A tryptophan on a helix of the target, a bacterial STAS domain-containing protein, is the landmark of this site. Valines and acidic residues share its helix, a second helix contributes a glutamine, and a nearby loop presents two lysines and a histidine. The binder is an antibody Fv. All structures and outcomes here are predictions from a model, and none has been checked by experiment.

Target sequence: MLKITTLIHTESTTFRLEGRLAGPWVQELERCWVSTVDMRKKHPFSVDLSAVTYVDSEGKDLLKKIHQQGATLVASGCLTSSIVKEITQSVRSGERMKGLDGC

Starting design: VH: QVQLVQSGAEVKKPGSSVKVSCKASGYDIWFYFIHWVRQAPGQGLEWMGEIFVFRNKADYNQRFKGRVTITADESTSTAYMELSSLRSEDTAVYYCARPLNLYIGALAIWGQGTLVTVSS VL: DIVMTQTPLSLSVTPGQPASISCRSSQSLLFSDGRSLLHWYLQKPGQSPQLLIYEVSNRFSGVPDRFSGSGSGTDFTLKISRVEAEDVGVYYCMQDLQDPPTFGQGTKLEIK

This is the structural model for those sequences.
């Protein structure tokens, strides 16, 4: 089960995710994202992963696409910070990965 | 590599229509806008419209309202622009272009251009 | 529509000398997030336009550091610190704050 909360501010839009980004919930996040892009064109976009407990391979692929479009990925735990590093490192392509901080 | 390759030059008579194709490679067109911009000989650049491929939703410059149709076929990675009721002043090079991303609208990737000549 | 006015419309420069191109918009290009949605393109002879600078001052990938942009509100400037022969062409500013996006008339840069 994934809960998606859309936080709309004057200067930005944030998706707060809680639970498991896996299975049918990956497609649900994709639909929410592209709908928000259409409604809130040009606004900076963030995905807050701080309350995410699990991300499957399709979920990681979607987060890569969202990040490639200029979105910020926010994390606060060791698991989600590791996922964010993996995604942002693959977008930058070829950068050597350092050890994870605080883990 | 990311590129946009357009269909070849066309010569048309006034009153007819032209459909220009724009084939994308090196990226997934699903998550990008495709824009169309034209340039009359010796003139500046004029934005015609855009399509968000995921939504299959096009928006147009009001100057072309009713004459321009923009479509995309995700399965072939190709966008199309059709301009109807052609006039001599529609003689121009037509470009497709892609923004940097969904949040930065600067047009980073451009097709090679398609010359459309409208002559009576 | 937002009108974009470039000055000068034509510029002839001795190689190695600086060049400056002005772009003025009919209304502020400031977006709600603090970005100014003003971009610069170069169209070399016989070529498609190419992106130089996005959002006022950010150089696009592969653009030499002799190109710089500045400005805010309605007044923007593109500078070339030392003009080279490959810089010949027509320079356009563009806004995408409001639909339709609009371009300046262009500034033709030539070498003396």
């Amino acid at each position: 089960m994934l809960k998606i909360t859309t936080l709309i501010h004057t200067e930005s839009t944030t998706f707060r995710l809680e639970g498991r980004l896996a299975g049918p919930w990956v497609q649900e996040l994709e639909r929410c994202w592209v709908s928000t892009v259409d409604m809130r064109k040009k606004h900076p976009f963030s995905v807050d992963l701080s309350a995410v407990t699990y991300v499957d391979s399709e979920g990681k692929d979607l987060l890569k696409k969202i990040h490639q479009q200029g979105a910020t990925l926010v994390a606060s735990g060791c698991l989600t910070s590791s996922i964010v590093k993996e995604i942002t490192q693959s977008v930058r392509s070829g950068e050597r990965m350092k050890g994870l901080d605080g883990c | 590599q990311v590129q946009l390759v357009q269909s070849g030059a066309e010569v048309k008579k006034p009153g007819s229509s032209v459909k220009v194709s724009c084939k994308a490679s090196g990226y997934d067109i699903w998550f990008y806008f495709i824009h169309w911009v034209r340039q009359a000989p010796g003139q500046g650049l004029e934005w015609m419209g855009e399509i968000f491929v995921f939504r299959n939703k096009a928006d147009y410059n009001q100057r072309f309202k009713g004459r321009v149709t923009i479509t995309a076929d995700e399965s072939t990675s190709t966008a199309y622009m059709e301009l109807s009721s052609l006039r001599s002043e529609d003689t121009a090079v037509y470009y497709c272009a892609r923004p940097l991303n969904l949040y930065i609208g600067a047009l980073a990737i451009w097709g090679q251009g398609t010359l459309v000549t409208v002559s009576s | 529509d937002i009108v974009m006015t470039q000055t000068p419309l034509s510029l002839s420069v001795t190689p190695g000398q600086p060049a400056s191109i002005s772009c003025r918009s009919s209304q502020s290009l400031l977006f709600s997030d603090g970005r100014s949605l003003l971009h610069w393109y170069l169209q070399k002879p016989g070529q498609s336009p190419q992106l130089l600078i996005y959002e006022v001052s950010n150089r696009f990938s592969g653009v030499p550091d002799r190109f710089s942009g500045s400005g805010s509100g309605t007044d923007f400037t593109l500078k070339i610190s030392r003009v080279e022969a490959e810089d010949v062409g027509v320079y356009y500013c563009m806004q995408d704050l409001q639909d339709p996006p609009t371009f300046g008339q262009g500034t033709k840069l030539e070498i003396k």

Binder residues carry H: for the heavy chain or L: for the light, numbered sequentially along each chain; target residues have no prefix.

Round 1 makes H:Tyr103Phe in CDR-H3, where the tyrosine rests against His43 and Pro44. Predicted binding is essentially unchanged, and the starting design stays. Phenylalanine keeps His43 but lets go of Pro44, suggesting that the hydroxyl adds little.

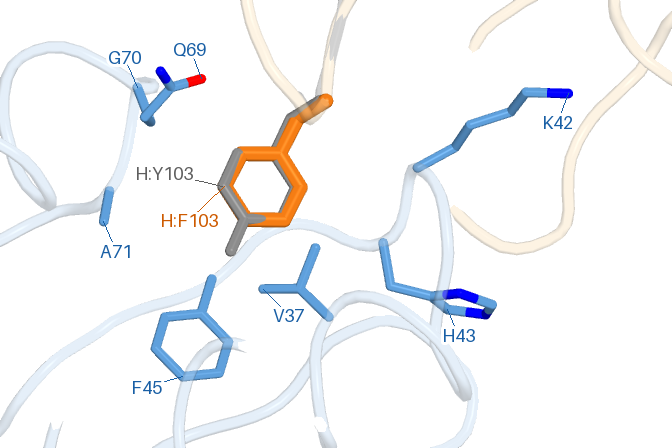
H:Tyr103Phe near Lys42, His43 and Gln69, with the old side chain gray, the new one orange and target residues blue. Dashes in these pictures mark polar contacts in a single prediction; only those that persist from model to model count as bonds in the text.

Round 2 changes the neighbor with H:Leu102Tyr. The leucine sits against Trp33, Val37 and Gln69, and its backbone hydrogen-bonds to Gln69. The variant comes out far behind in the prediction. The model cannot place it reliably, so there are no new contacts to inspect, but the ring may be too bulky for this spot.

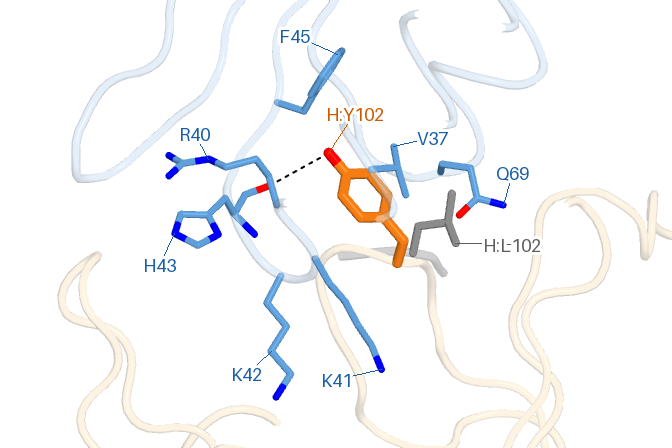
H:Leu102Tyr with Val37, Lys41, Lys42 and Gln69.

In round 3 the mutation is H:Phe31Tyr, in CDR-H1. The phenylalanine spans Glu30, Trp33, Val34 and Lys65, with a backbone hydrogen bond to Gln69. Predicted binding is stronger, and this becomes the best design so far. Tyrosine keeps the contacts with Trp33, Lys65 and Gln69 and adds a hydrogen bond to Glu30. It probably suits a hydrophobic patch with a carboxylate at its rim.

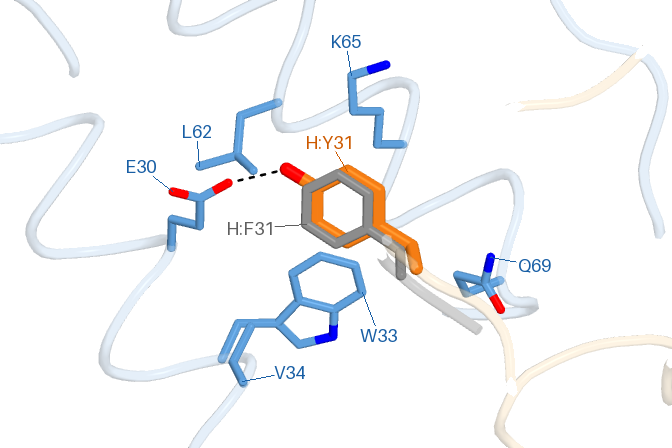
H:Phe31Tyr among Glu30, Trp33, Val34 and Lys65.

Round 4 tries L:Phe31Met in CDR-L1, whose ring lies against Lys42 and His43. The change is predicted to be tolerated, without gain, and is not kept. Methionine touches the same pair, so a flexible nonpolar chain can apparently stand in for the ring. Elsewhere, H:Tyr32 gains a hydrogen bond to Gln69 and L:Asp96 a salt bridge to Lys42.

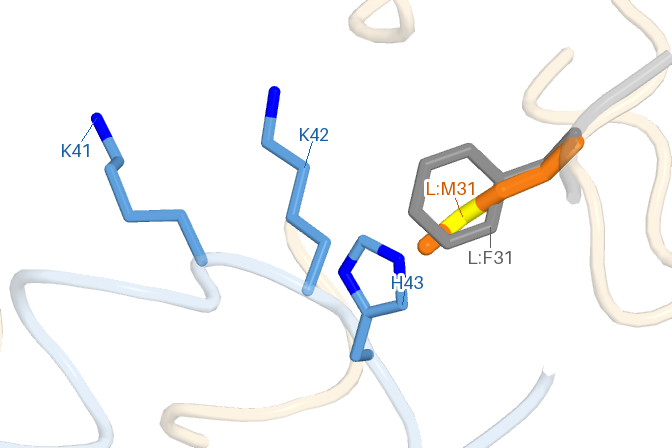
L:Phe31Met beside Lys41, Lys42 and His43.

Round 5 brings L:Pro101Tyr to CDR-L3, where the proline has no lasting contact with the target. This variant comes out ahead in the prediction and is carried forward. The tyrosine hydrogen-bonds to Lys41 and Lys42, and L:Asp96 forms a salt bridge with Lys42. That bridge also appears in round 4 without net benefit, so the tyrosine's reach to the lysines is the likelier explanation.

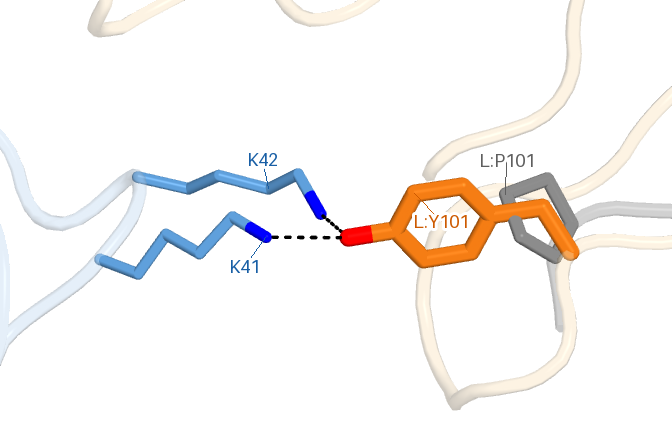
L:Pro101Tyr with Lys41 and Lys42.

Round 6, H:Tyr31Asn, replaces the ring that bonds to Glu30 and leans on Trp33 and Lys65. By the model, the result is less likely to bind. Asparagine retains Trp33 and the backbone bond to Gln69 but loses Glu30 and Lys65, presumably because it is too short.

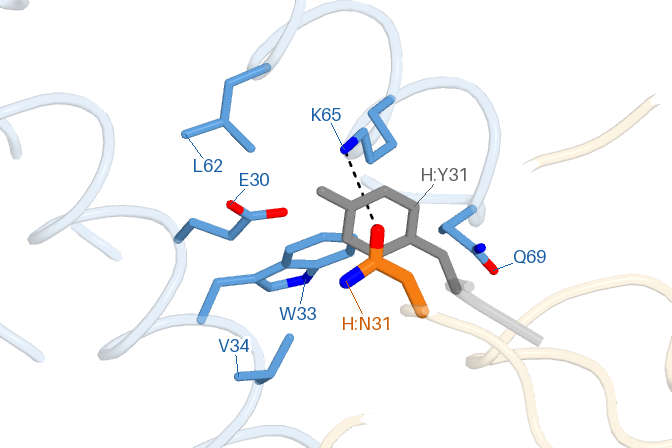
H:Tyr31Asn among Glu30, Trp33, Lys65 and Gln69.

In round 7, L:Ser32Ala removes a CDR-L1 hydroxyl. The serine touches Thr10 and hydrogen-bonds to its backbone and to His43. The two designs come out level in the prediction, and serine stays. Alanine only rests on Thr10, which suggests that those bonds are worth little, perhaps because water serves as well.

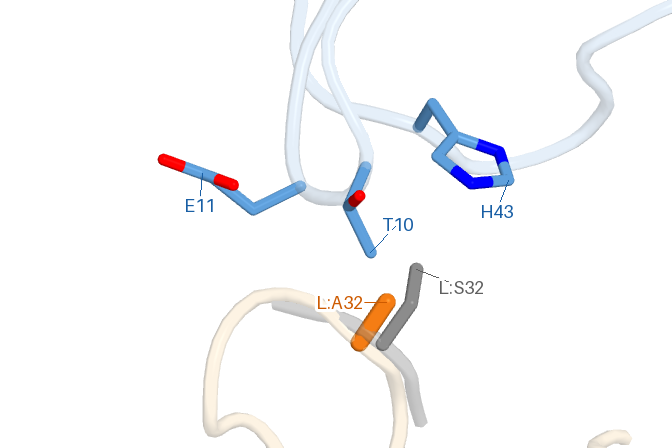
L:Ser32Ala near Thr10, Glu11 and His43.

Round 8 pairs H:Tyr32Leu with L:Tyr101Trp. The first tyrosine, in CDR-H1, contacts Gln69, while the second bonds to Lys41 and Lys42. Predicted binding is about the same, and neither mutation is kept. The leucine only grazes Gln69 and the tryptophan finds no stable partner. Meanwhile CDR-H3 gains contact with Gly70 and loses it with His43, and the backbone bonds around Gln69 rearrange. Gains may offset losses, but the two mutations cannot be judged separately.

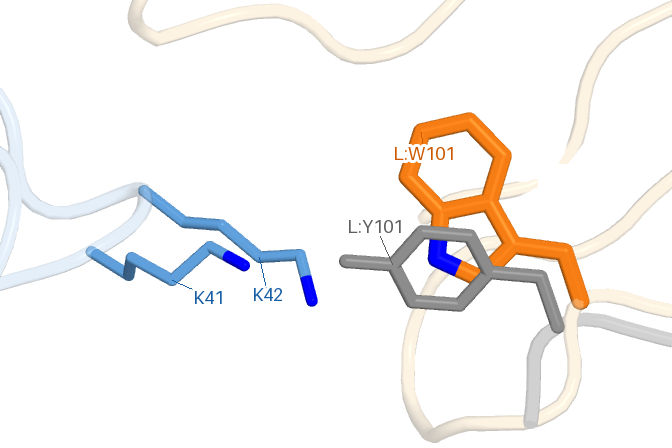
L:Tyr101Trp with Lys41 and Lys42.

Round 9 makes L:Phe31Glu, putting a carboxylate where the ring covers Lys42 and His43. Predicted binding is weaker. Despite the nearby lysines, glutamate forms no salt bridge and hardly reaches His43, and L:Ser32 loses its bond to that histidine. Taken with the methionine result, this points to a need for nonpolar surface.

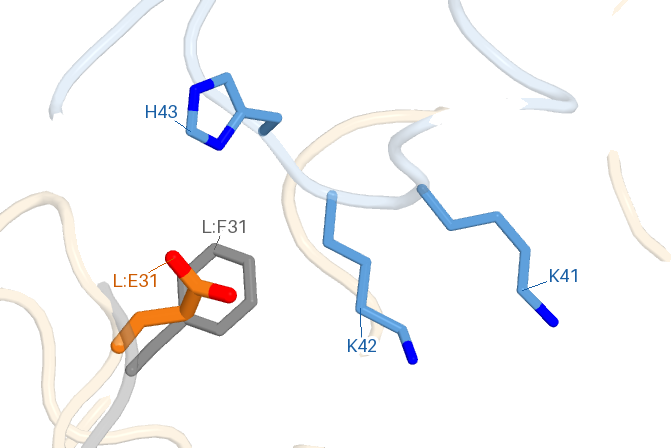
L:Phe31Glu beside Lys41, Lys42 and His43.

Round 10 applies H:Leu102Tyr to the best design so far, now carrying H:Tyr31 and L:Tyr101; the leucine still meets Trp33, Val37 and Gln69. The mutation is predicted to be damaging. Tyrosine holds on to Val37 and Gln69 but loses Trp33, and L:Ser32 loses its bond to the Thr10 backbone. The larger side chain likely cannot settle where leucine does.

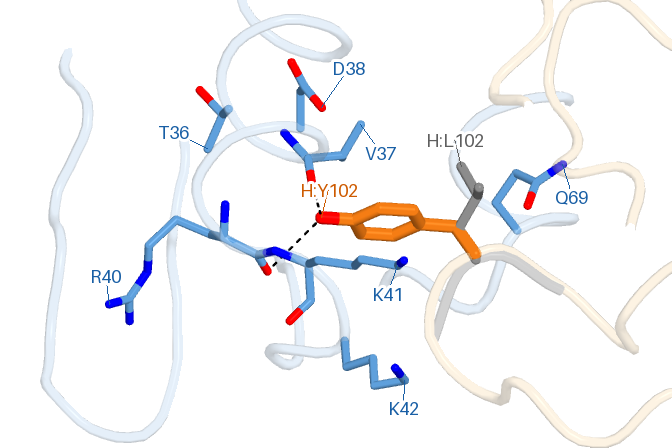
H:Leu102Tyr with Val37, Asp38, Lys41 and Gln69.

Round 11 is H:Asn101Asp, at a CDR-H3 residue that lies against Gln69. It comes out behind in the prediction. Aspartate keeps that contact and even adds a salt bridge to the target's Arg96, so the contacts do not explain the result. The cost of stripping water from a charged group is one possibility.

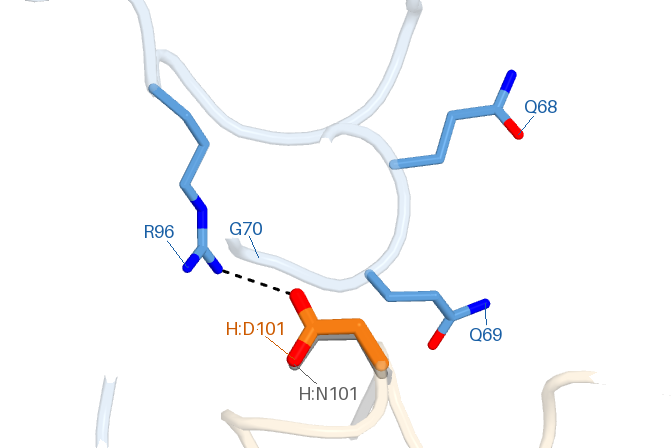
H:Asn101Asp near Gln68, Gln69, Gly70 and Arg96.

In round 12, H:Leu102Trp puts an indole in the leucine's place against Trp33, Val37 and Gln69. Predicted binding is much weaker. Tryptophan has the same partners and the same backbone bond, leaving no missing contact to blame. Together with both tyrosine results, this suggests that large aromatic residues fit poorly here.

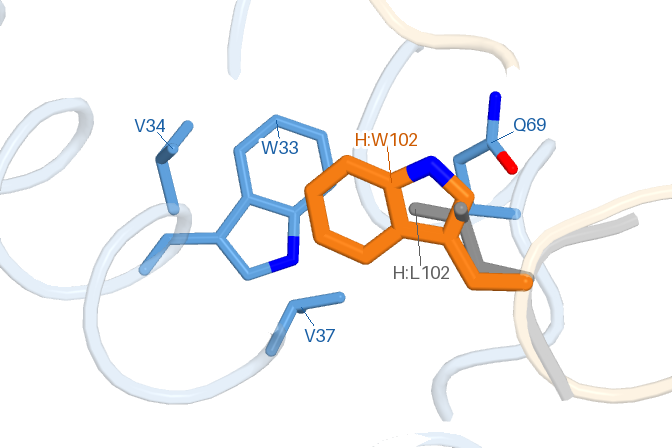
H:Leu102Trp among Trp33, Val34, Val37 and Gln69.

Round 13 tests L:Arg35Thr in CDR-L1, where arginine hydrogen-bonds to the backbone of Lys42. The model makes this variant far less likely to bind and gives no dependable arrangement for the complex. Threonine is probably too short to reach that backbone, though the arginine could also help shape its own loop.

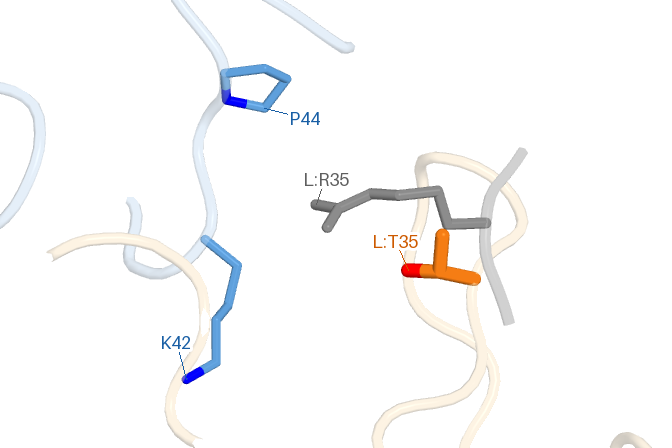
L:Arg35Thr with Lys42 and Pro44.

Round 14 makes H:Tyr31Val, at the tyrosine that engages Glu30, Trp33, Lys65 and Gln69. The variant falls behind in the prediction. Valine keeps only Trp33. Nearby, H:Trp30 takes over from H:Phe54 against Glu30, and H:Phe52 picks up Asp38. Like asparagine, valine seems too small to span the two helices.

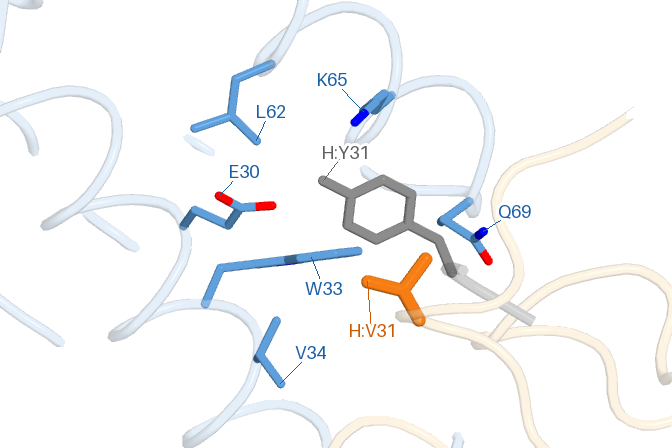
H:Tyr31Val among Glu30, Trp33, Lys65 and Gln69.

In round 15, H:Tyr103Lys replaces the ring that rests on His43 and Pro44. The mutation is predicted to be advantageous and joins the best design so far. Lysine merely brushes Lys42, Pro44, Gln69 and Gly70, and H:Tyr31 loses its backbone bond to Gln69. These contacts do not account for the gain, but the ring appears dispensable.

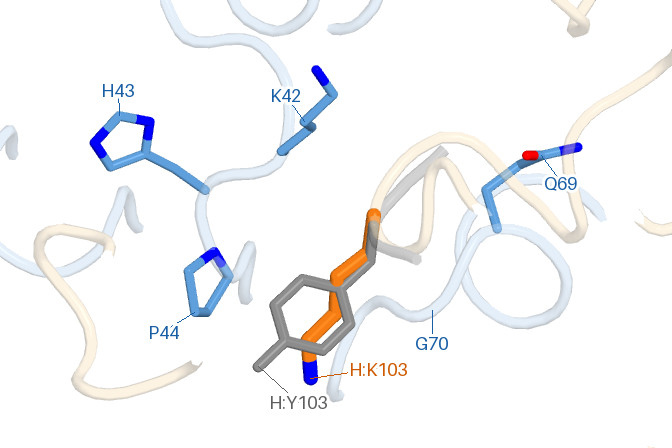
H:Tyr103Lys near Lys42, His43, Pro44, Gln69 and Gly70.

Round 16 combines H:Phe54Val and H:Arg55Leu in CDR-H2. The phenylalanine touches Glu30 and Val34; the arginine lies along Val34 and Asp38 and forms a salt bridge with the latter. Predicted binding is stronger, and both mutations are kept. Valine contacts Val34, leucine contacts Val34 and Asp38, and H:Tyr31 now reaches Val34 too. Closer nonpolar packing there may outweigh the costs: the salt bridge goes, H:Tyr32 loses a hydrogen bond to Gln69, and like charges approach, H:Lys57 to Lys41 and H:Asp59 to Asp38. Neither mutation can be credited alone.

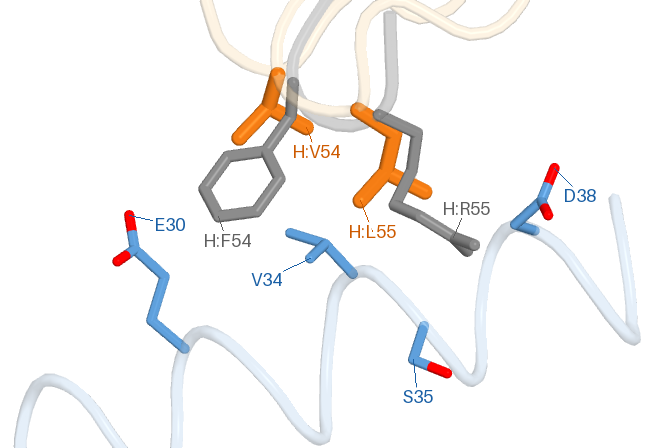
H:Phe54Val and H:Arg55Leu with Glu30, Val34, Ser35 and Asp38.

The best design overall carries H:Phe31Tyr, H:Phe54Val, H:Arg55Leu, H:Tyr103Lys and L:Pro101Tyr. It comes out far ahead of the start in the prediction, and its interface is modelled with confidence.

Final design: VH: QVQLVQSGAEVKKPGSSVKVSCKASGYDIWYYFIHWVRQAPGQGLEWMGEIFVVLNKADYNQRFKGRVTITADESTSTAYMELSSLRSEDTAVYYCARPLNLKIGALAIWGQGTLVTVSS VL: DIVMTQTPLSLSVTPGQPASISCRSSQSLLFSDGRSLLHWYLQKPGQSPQLLIYEVSNRFSGVPDRFSGSGSGTDFTLKISRVEAEDVGVYYCMQDLQDPYTFGQGTKLEIK

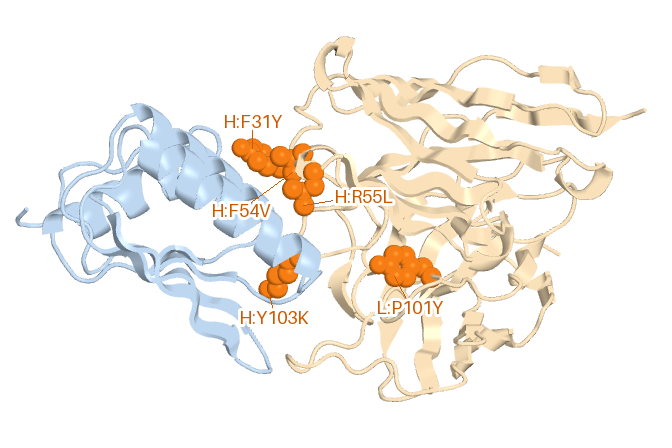
The whole final complex, with the target pale blue, the binder pale orange and side chains that differ from the start as orange spheres.

The predictions favor a binder that holds both the helical face around Trp33 and the lysine loop. On the helices, they prefer tyrosine at H:31, covering Trp33 and Lys65 while bonding to Glu30, and leucine at H:102, fitted against Trp33 and Val37. Valine and leucine at H:54 and H:55 are favored as a pair over Val34. On the loop, they favor arginine at L:35 for the Lys42 backbone, a nonpolar side chain at L:31 and a hydrogen-bonding tyrosine at L:101. The acidic H:Glu50, H:Asp59 and L:Asp96 pair with the two lysines, though none was varied. Lysine is preferred to tyrosine at H:103 for unclear reasons, and the hydroxyl at L:32 looks optional.

By the model, the things to avoid are large aromatics at H:102, short side chains at H:31, threonine at L:35, and acidic residues at L:31 or H:101, even with a positive charge on the target close by.